# Changes to a minibinder against a DUF1488 domain-containing protein

The target was a DUF1488 domain-containing protein from Burkholderiaceae.

Target sequence: MTPNSLRLTAPVVTDSDSIRFSAYAPGWGYTAYALSAETLRQRLGAADASPQQLLLAFELGKQRLMRAIEQRITNASHGERVTLTPDDLR

Starting minibinder sequence: DKFKKLLKALKQAMKNKGIPPEIADRIYVLADMLVNGMGFNEKKAKSFFKELKEEVSEKIKKKIKKILKSFPGLLKKLAKIADEVFDQ

This is the structural model for those sequences.
Amino acid sequence: MTPNSLRLTAPVVTDSDSIRFSAYAPGWGYTAYALSAETLRQRLGAADASPQQLLLAFELGKQRLMRAIEQRITNASHGERVTLTPDDLR
Amino acid sequence: DKFKKLLKALKQAMKNKGIPPEIADRIYVLADMLVNGMGFNEKKAKSFFKELKEEVSEKIKKKIKKILKSFPGLLKKLAKIADEVFDQ
């Protein structure tokens, strides 16, 4: 069943200049995601890898992220964190 | 049916004990995955509780563990995992 109210958790900036968050909805499940600083710069408008820029890009790109996650057929793999690539956000 | 009533009772218990609604919704989804066999595994549950560990107070952690332990069957599996992760 395709969720119509997918939710994203608040993002956390990691030591390796990436963002971690999760997506969840009843019937869909709960899946962890990551975005590299390079992907955030390349696709979501981050000006640099500073935490403020990464978090701003995440917030402004949230709808694109939700759409990309909803359109992935093989979204979750074995409970591990899924790294979204620039191609996922084309 | 049977699992739907269990999940509803879990959500109500979290509300009654003052678990923040967003946190309760996330626990509900994890429990739903477990009881309905929708891609649940122990690694996913550990990752989930590691996220929560950093987001919630010690008081809320204790409430979550107590609530999950009070439920029968498969939800006790979540209680065990939460207990293990929160105590690290």

All structures and outcomes described here are computed predictions that have not been verified by measurement.

## 1. K44H

The K44H variant's predicted engagement with the target fell sharply. Binder Lys44, in helix 3, had hydrogen-bonded to the backbone of target Tyr30 and rested against target Gly79. With histidine there, the binder could not be placed reliably. The shorter, stiffer side chain may have lacked lysine's reach. The starting design remained the current lead.

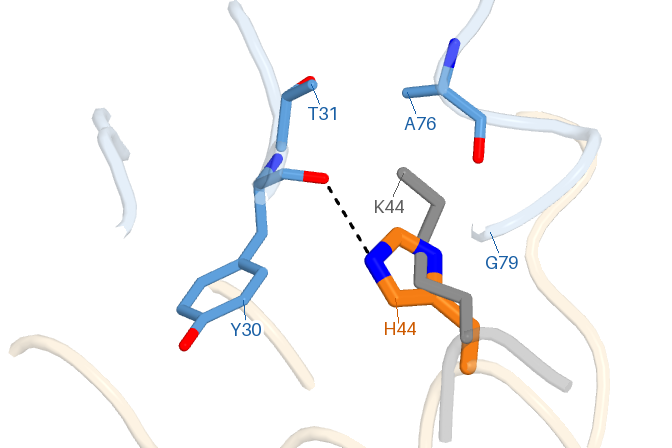
K44H, with the old side chain in gray, the new one in orange, and target Tyr30, Thr31, Ala76 and Gly79 in blue. Dashes in these pictures mark polar contacts in a single prediction; a bond that most other predictions lack is treated as absent in the text.

## 2. D32E

D32E appeared to boost predicted binding. Binder Asp32, in helix 2, had hydrogen-bonded to the backbone of target Gly27. Glutamate kept that bond and also lay against target Pro26. Its extra methylene probably let it cover some of the proline ring while the carboxylate still reached the loop backbone. This candidate became the current lead.

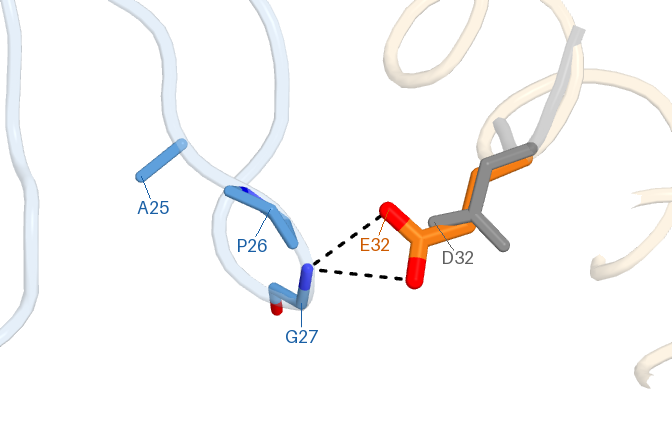
D32E beside target Ala25, Pro26 and Gly27.

## 3. D25E, R26W, V29I and E51L

With D25E, R26W, V29I and E51L, modelled affinity decreased relative to the current lead, and the binder sat differently on the target.

Binder Glu25 exchanged a salt bridge with target Arg7 for contact with target Thr9 and Tyr24, including a hydrogen bond to the tyrosine. Binder Trp26 retained only target Thr9, whereas arginine had also touched target Tyr24 and hydrogen-bonded to Tyr30. Binder Ile29 met target Tyr24 and Tyr30 but left Ala25, Pro26 and Gly29.

Binder Leu51 gave up hydrogen bonds to target Ser22 and Tyr30. It settled among target Tyr30, Ala32 and Gly79 to Arg81, with its backbone bonding to that arginine. The lost polar contacts may have outweighed the new packing. None of the changes was kept.

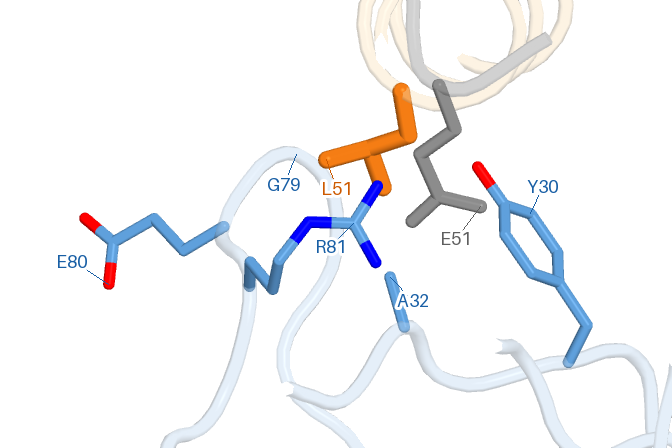
E51L near target Tyr30, Ala32 and Arg81, with the old binder laid onto the new pose.

## 4. D25L, K44R, S47I and F48A

Together, D25L, K44R, S47I and F48A were predicted to benefit binding. Binder Leu25 replaced the salt bridge to target Arg7 with packing against target Arg7, Tyr24 and Pro26. Binder Arg44 hydrogen-bonded to the backbone of target Ala76, where lysine had bonded to that of target Tyr30. Binder Ile47 reached target Ala32, whereas serine had only grazed target Arg81.

Binder Ala48 still touched target Tyr30, and binder Leu30 now did too, perhaps because removing the phenylalanine ring made room. A closer nonpolar fit was a plausible cause of the gain, though no single change could be credited. All four were carried forward.

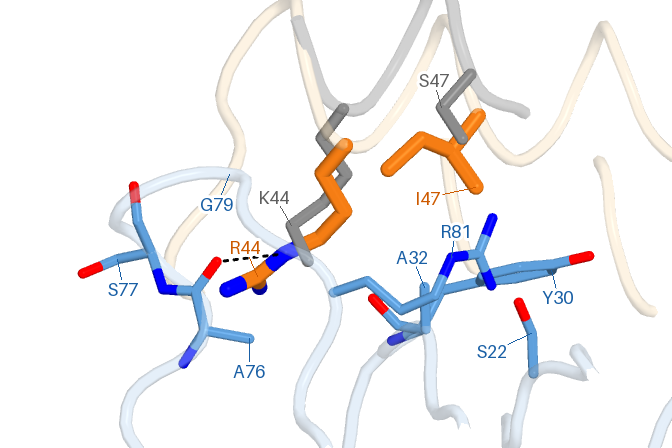
K44R and S47I with target Tyr30, Ala32, Ala76, Gly79 and Arg81.

## 5. Y28D, L30A, E32I and M38F

With Y28D, L30A, E32I and M38F, computed engagement faded greatly, and no dependable bound arrangement emerged. In the current lead, binder Tyr28 skimmed target Pro26, binder Leu30 touched target Tyr30, and binder Glu32 and Met38 both met target Gly27. Isoleucine could not supply glutamate's side-chain hydrogen bond, and alanine offered less surface than leucine, so either may have contributed. The candidate was dropped.

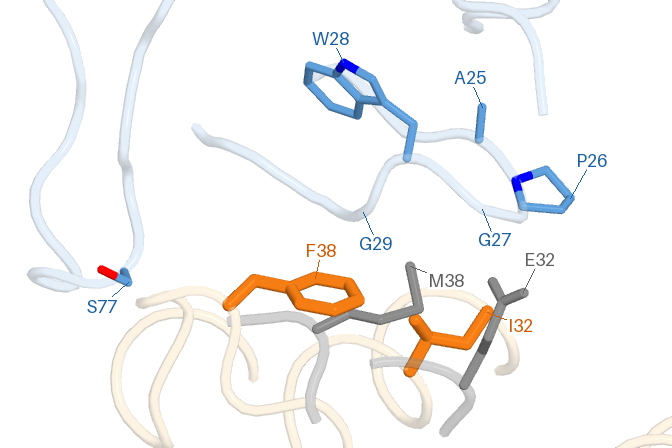
M38F and E32I near target Pro26, Gly27 and Trp28, with the variant laid onto the earlier design's pose.

## 6. E22S

E22S appeared neutral for predicted binding. Binder Glu22, in helix 2, had formed a salt bridge with target Arg7 and a hydrogen bond with target Tyr24, while serine only brushed the tyrosine. Those bonds apparently added little, possibly because water competed for the same groups. Glutamate was retained.

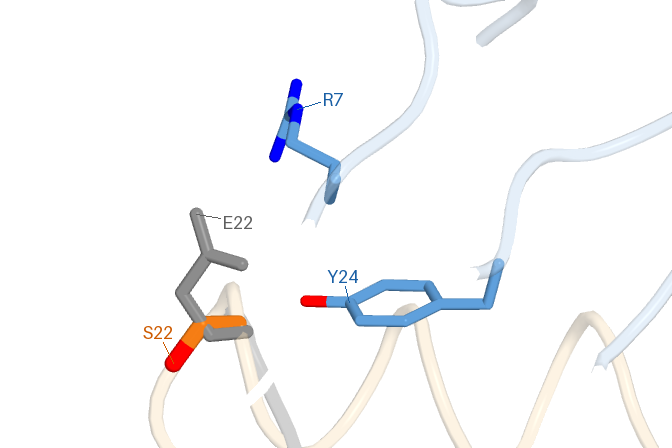
E22S next to target Arg7 and Tyr24.

## 7. Y28R, M38L, R44E and A48P

For the candidate carrying Y28R, M38L, R44E and A48P, predicted affinity dropped far below the current lead's. Binder Arg28 and Leu38 made no lasting contact with the target. Binder Glu44 touched target Gly79 without arginine's bond to target Ala76, and binder Pro48 stayed against target Tyr30.

The binder also shifted, separating its Leu25, Lys43 and Ile47 from target Arg7, Glu80 and Ala32, respectively. Proline lacks the backbone hydrogen that a helix uses for bonding, so it may have distorted helix 3. The changes were discarded.

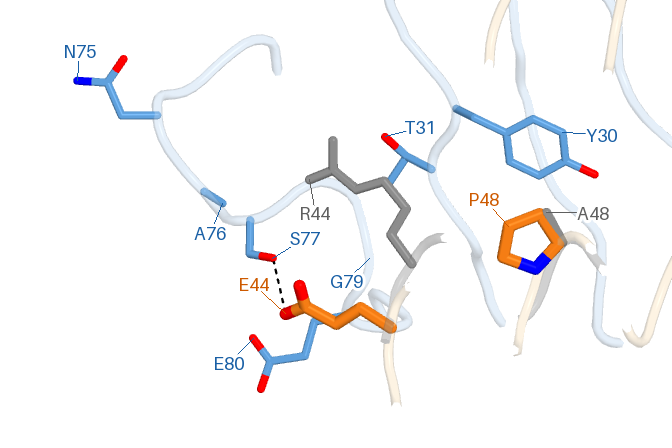
R44E and A48P with target Tyr30, Ala76, Gly79 and Glu80.

## 8. L25Y, E32D, A48P and E51I

The combination of L25Y, E32D, A48P and E51I was predicted to be highly detrimental to binding. No trustworthy complex was obtained, leaving only the old contacts as clues. Binder Ile51 could not reproduce glutamate's hydrogen bonds to target Ser22 and Tyr30. Beside target Pro26, binder position 25 grew and position 32 shrank, while proline again risked bending helix 3. The current lead was unchanged.

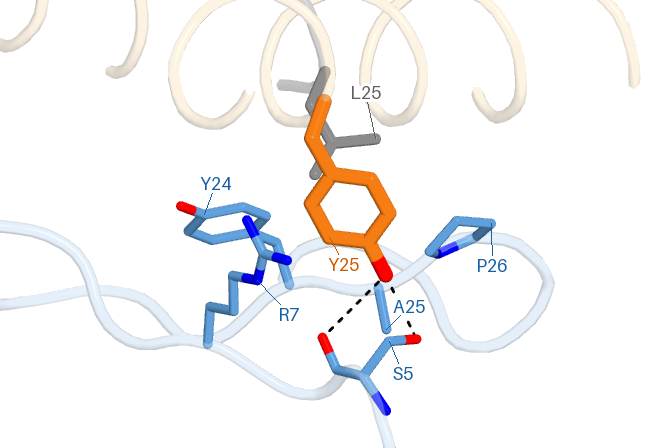
L25Y near target Arg7, Tyr24 and Pro26.

## 9. L25R and E32D

The variant with L25R and E32D was expected to engage the target much more weakly. Binder Arg25 kept leucine's packing partners and added a hydrogen bond to the backbone of target Ser5, but it put a positive charge close to target Arg7. Binder Asp32 held the bond to target Gly27 and lost contact with target Pro26.

Charge repulsion, perhaps compounded by the shorter acid, was a likely explanation. New contacts from binder Tyr28 to target Pro26 and from binder Val29 to target Tyr30 did not compensate. Neither change was kept.

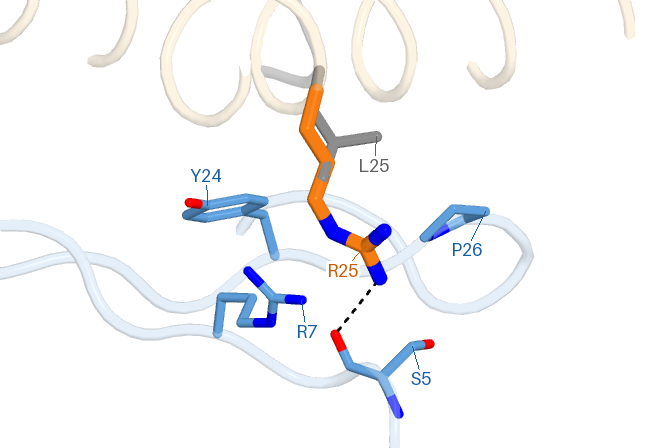
L25R among target Ser5, Arg7, Tyr24 and Pro26.

## 10. L25F and V29I

L25F and V29I together appeared to compromise modelled binding. Binder Phe25 still lay against target Arg7, Tyr24 and Pro26, and binder Ile29 against target Tyr24, Ala25, Pro26 and Gly29. The unchanged partners did not explain the decline, although two larger side chains may have crowded this shared patch. The current lead kept Leu25 and Val29.

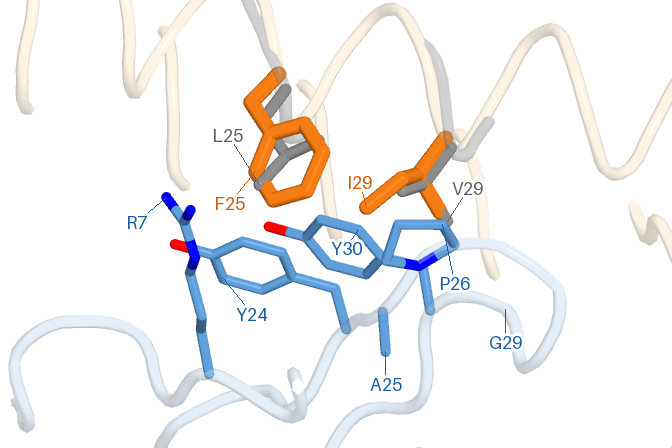
V29I and L25F with target Arg7, Tyr24, Ala25, Pro26 and Gly29.

## 11. E32D and R44Q

With E32D and R44Q, computed affinity roughly matched the current lead's. Binder Asp32 scarcely reached target Gly27, and binder Met38 lost that contact. Binder Gln44 leaned on target Gly79 instead of bonding to target Ala76. Meanwhile, binder Val29 gained target Tyr30 and binder Asn41 settled against target Gly79. These gains may have offset the cost of reversing the earlier D32E change. The pair was not adopted.

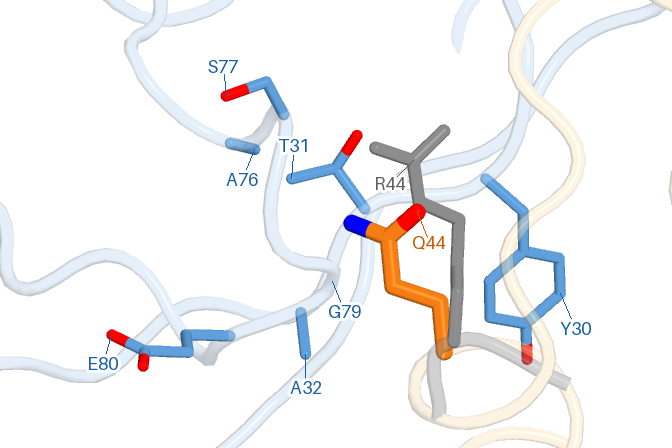
R44Q near target Tyr30, Ala76 and Gly79.

## 12. G39P, R44I, I47D and A48L

Applied together, G39P, R44I, I47D and A48L were predicted to harm binding severely. Binder Pro39, in a loop, just grazed target Asn75. Binder Ile44 touched target Tyr30 and Gly79 but lost the bond to target Ala76. Binder Asp47 traded packing with target Ala32 for a salt bridge to target Arg81, and binder Leu48 stayed on target Tyr30.

Elsewhere, binder Asn41 gained a bond to the backbone of target His78, but binder Leu30, Met38 and Lys43 parted from target Tyr30, Gly27 and Glu80, respectively. The new polar links apparently could not repay these scattered losses, and the candidate was set aside.

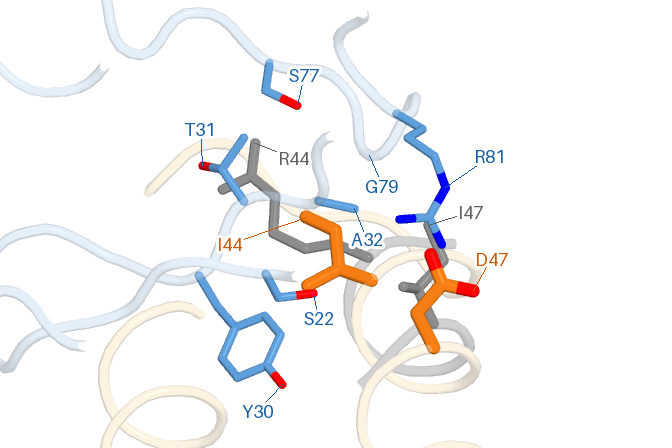
R44I and I47D with target Tyr30, Ala32, Gly79 and Arg81.

## 13. K4E

The K4E variant's predicted engagement remained steady. Binder position 4, in helix 1, had no stable target contact with either side chain, which probably explained why reversing its charge mattered little. Lysine stayed.

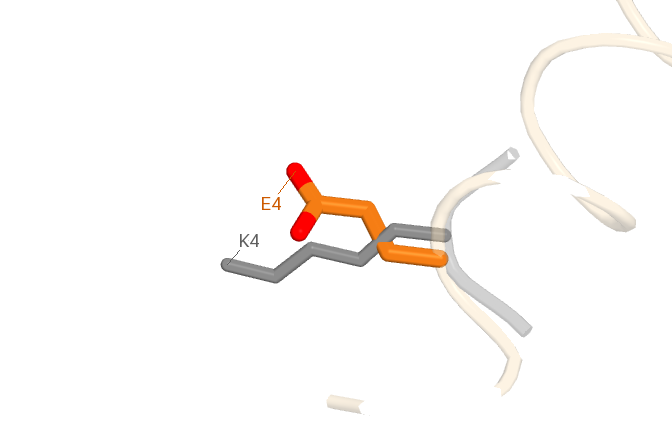
K4E, with no target residue close enough to be drawn.

## 14. L25Q and R44F

L25Q with R44F appeared to weaken predicted binding. Binder Gln25 kept target Tyr24 and Pro26 but lost Arg7. Binder Phe44 spread across target Thr31, Ala32, Ala76, Gly79 and Glu80, and binder Asn41 also came against target Gly79. Broader contact was not enough, perhaps because the ring could not replace arginine's hydrogen bond or because glutamine suited its patch less well than leucine. Both changes were dropped.

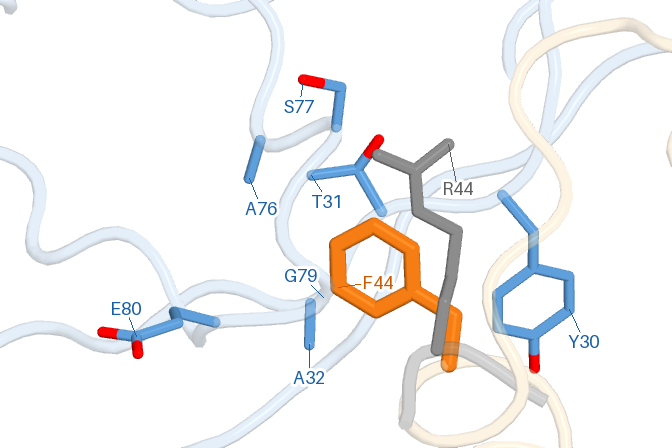
R44F beside target Thr31, Ala32, Ala76, Gly79 and Glu80.

## 15. N41T and K43L

With N41T and K43L, modelled affinity increased relative to the current lead. Binder Asn41, in the loop before helix 3, had only skimmed target Ser77, His78 and Gly79. Threonine sat against target His78 and hydrogen-bonded to its backbone. Binder Leu43 gave up lysine's salt bridge with target Glu80 but packed against both that residue and target Gly79.

A snugger fit to this target loop seemed to outweigh the charge pair, though the two changes were not tested separately. Both entered the current lead.

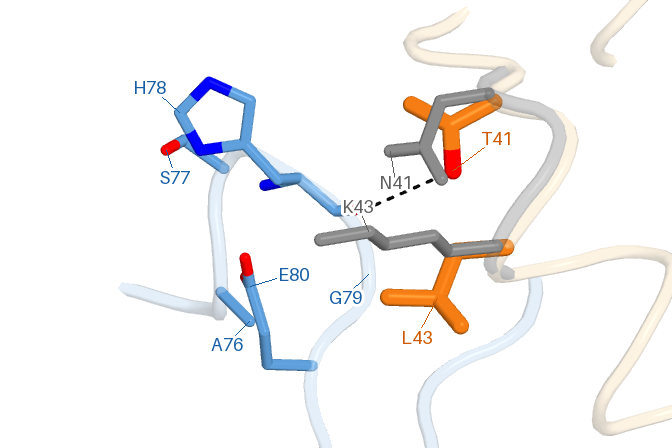
K43L and N41T alongside target Ser77, His78, Gly79 and Glu80.

## 16. E58K

E58K was predicted to be neutral for binding. Neither glutamate nor lysine at binder position 58, in helix 4, made persistent contact with the target, so the charge probably had little to act on. The change was not carried forward.

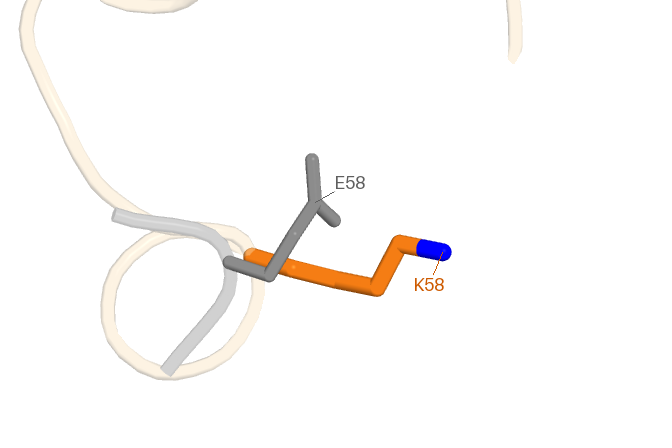
E58K, with no target residue near enough to show.

## 17. E22S

When E22S was tried on the updated lead, computed engagement held level. By then binder Glu22 made only glancing contact with target Tyr24, and serine did the same. This agreed with the earlier suggestion that the acid contributed little. The current lead stayed as it was.

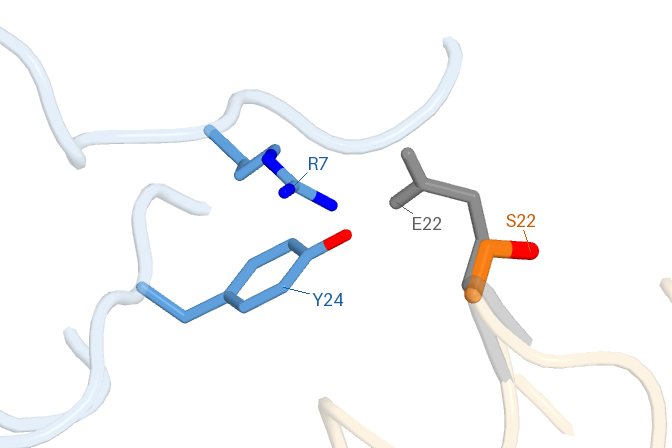
E22S with target Arg7 and Tyr24.

## 18. K61Q

K61Q appeared to leave modelled binding about the same. Binder Lys61, in helix 4, had no regular partner on the target, and the uncharged glutamine found none either. Lysine was retained.

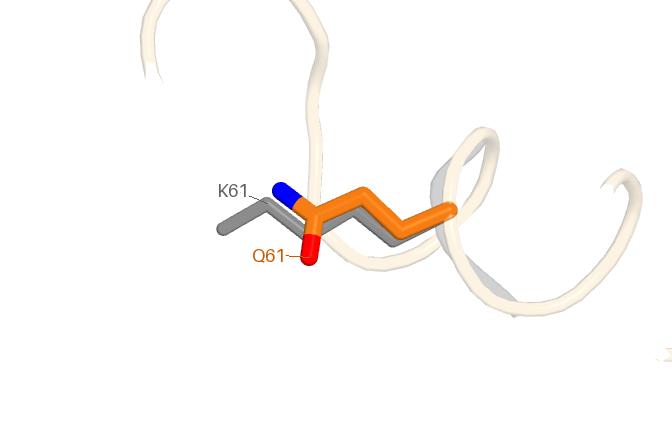
K61Q, with no target residue within drawing distance.

## 19. L25V

With L25V, predicted affinity was comparable to the current lead's. Binder Val25 still touched target Tyr24 and Pro26 but no longer reached Arg7, and binder Val29 lost contact with target Tyr24. A smaller aliphatic side chain therefore seemed sufficient here. Leucine remained in place.

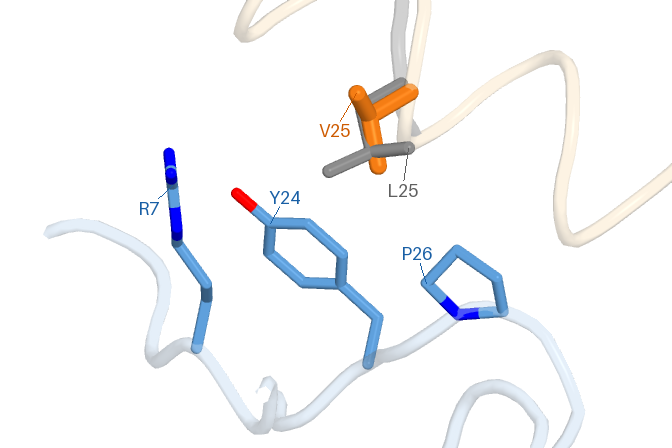
L25V near target Arg7, Tyr24 and Pro26.

## The final design

The best design was candidate 15, which carried D25L, D32E, N41T, K43L, K44R, S47I and F48A. It was predicted to bind far better than the starting design, and its interface was modelled with confidence.

Final sequence: DKFKKLLKALKQAMKNKGIPPEIALRIYVLAEMLVNGMGFTELRAKIAFKELKEEVSEKIKKKIKKILKSFPGLLKKLAKIADEVFDQ

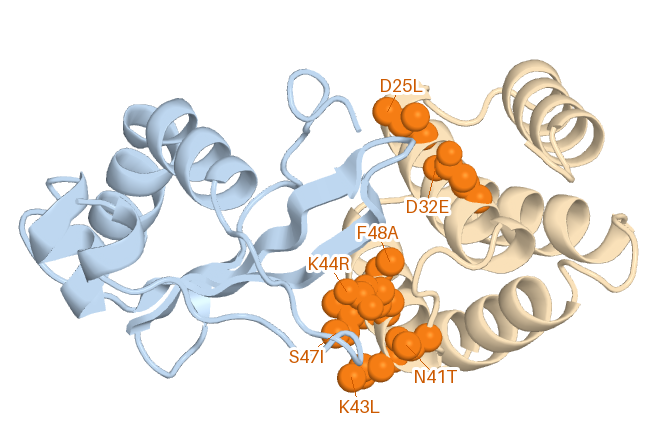
The whole final complex, with the target in pale blue, the binder in pale orange and side chains that differ from the start as orange spheres.

## What the predictions favored

Along binder helix 2, the predictions favored modest aliphatic side chains facing target Tyr24 and Pro26: leucine or valine at position 25 and valine at 29. Glutamate at binder position 32 both covered target Pro26 and bonded to the backbone of target Gly27, and it beat aspartate when compared alone. Binder Met38 also rested on that glycine.

Target Tyr30 was the hub of the final interface. Binder Leu30, Met33 and Ala48 gave it nonpolar neighbors, while binder Arg26 and Glu51 hydrogen-bonded to it. Nearby, binder Ile47 covered target Ala32.

Against the target loop from Ala76 to Glu80, the favored binder had a small hydrogen-bonding threonine at 41, a nonpolar leucine at 43 and a long, flexible donor at 44. In the final complex, binder Arg44 bridged the backbones of target Tyr30 and Ala76. Glutamine was tolerated there in one pairing.

The predictions argued most directly against histidine at binder position 44. Other warnings came from combined changes and were less certain: arginine, glutamine or aromatic rings at binder position 25, acidic or nonpolar residues at 44, proline at 48, and loss of the hydrogen bonds from 26 and 51. The changes tried at binder positions 4, 22, 58 and 61 made little difference. Overall, the predictions favored close packing and hydrogen bonds to the target's loop backbones over salt bridges.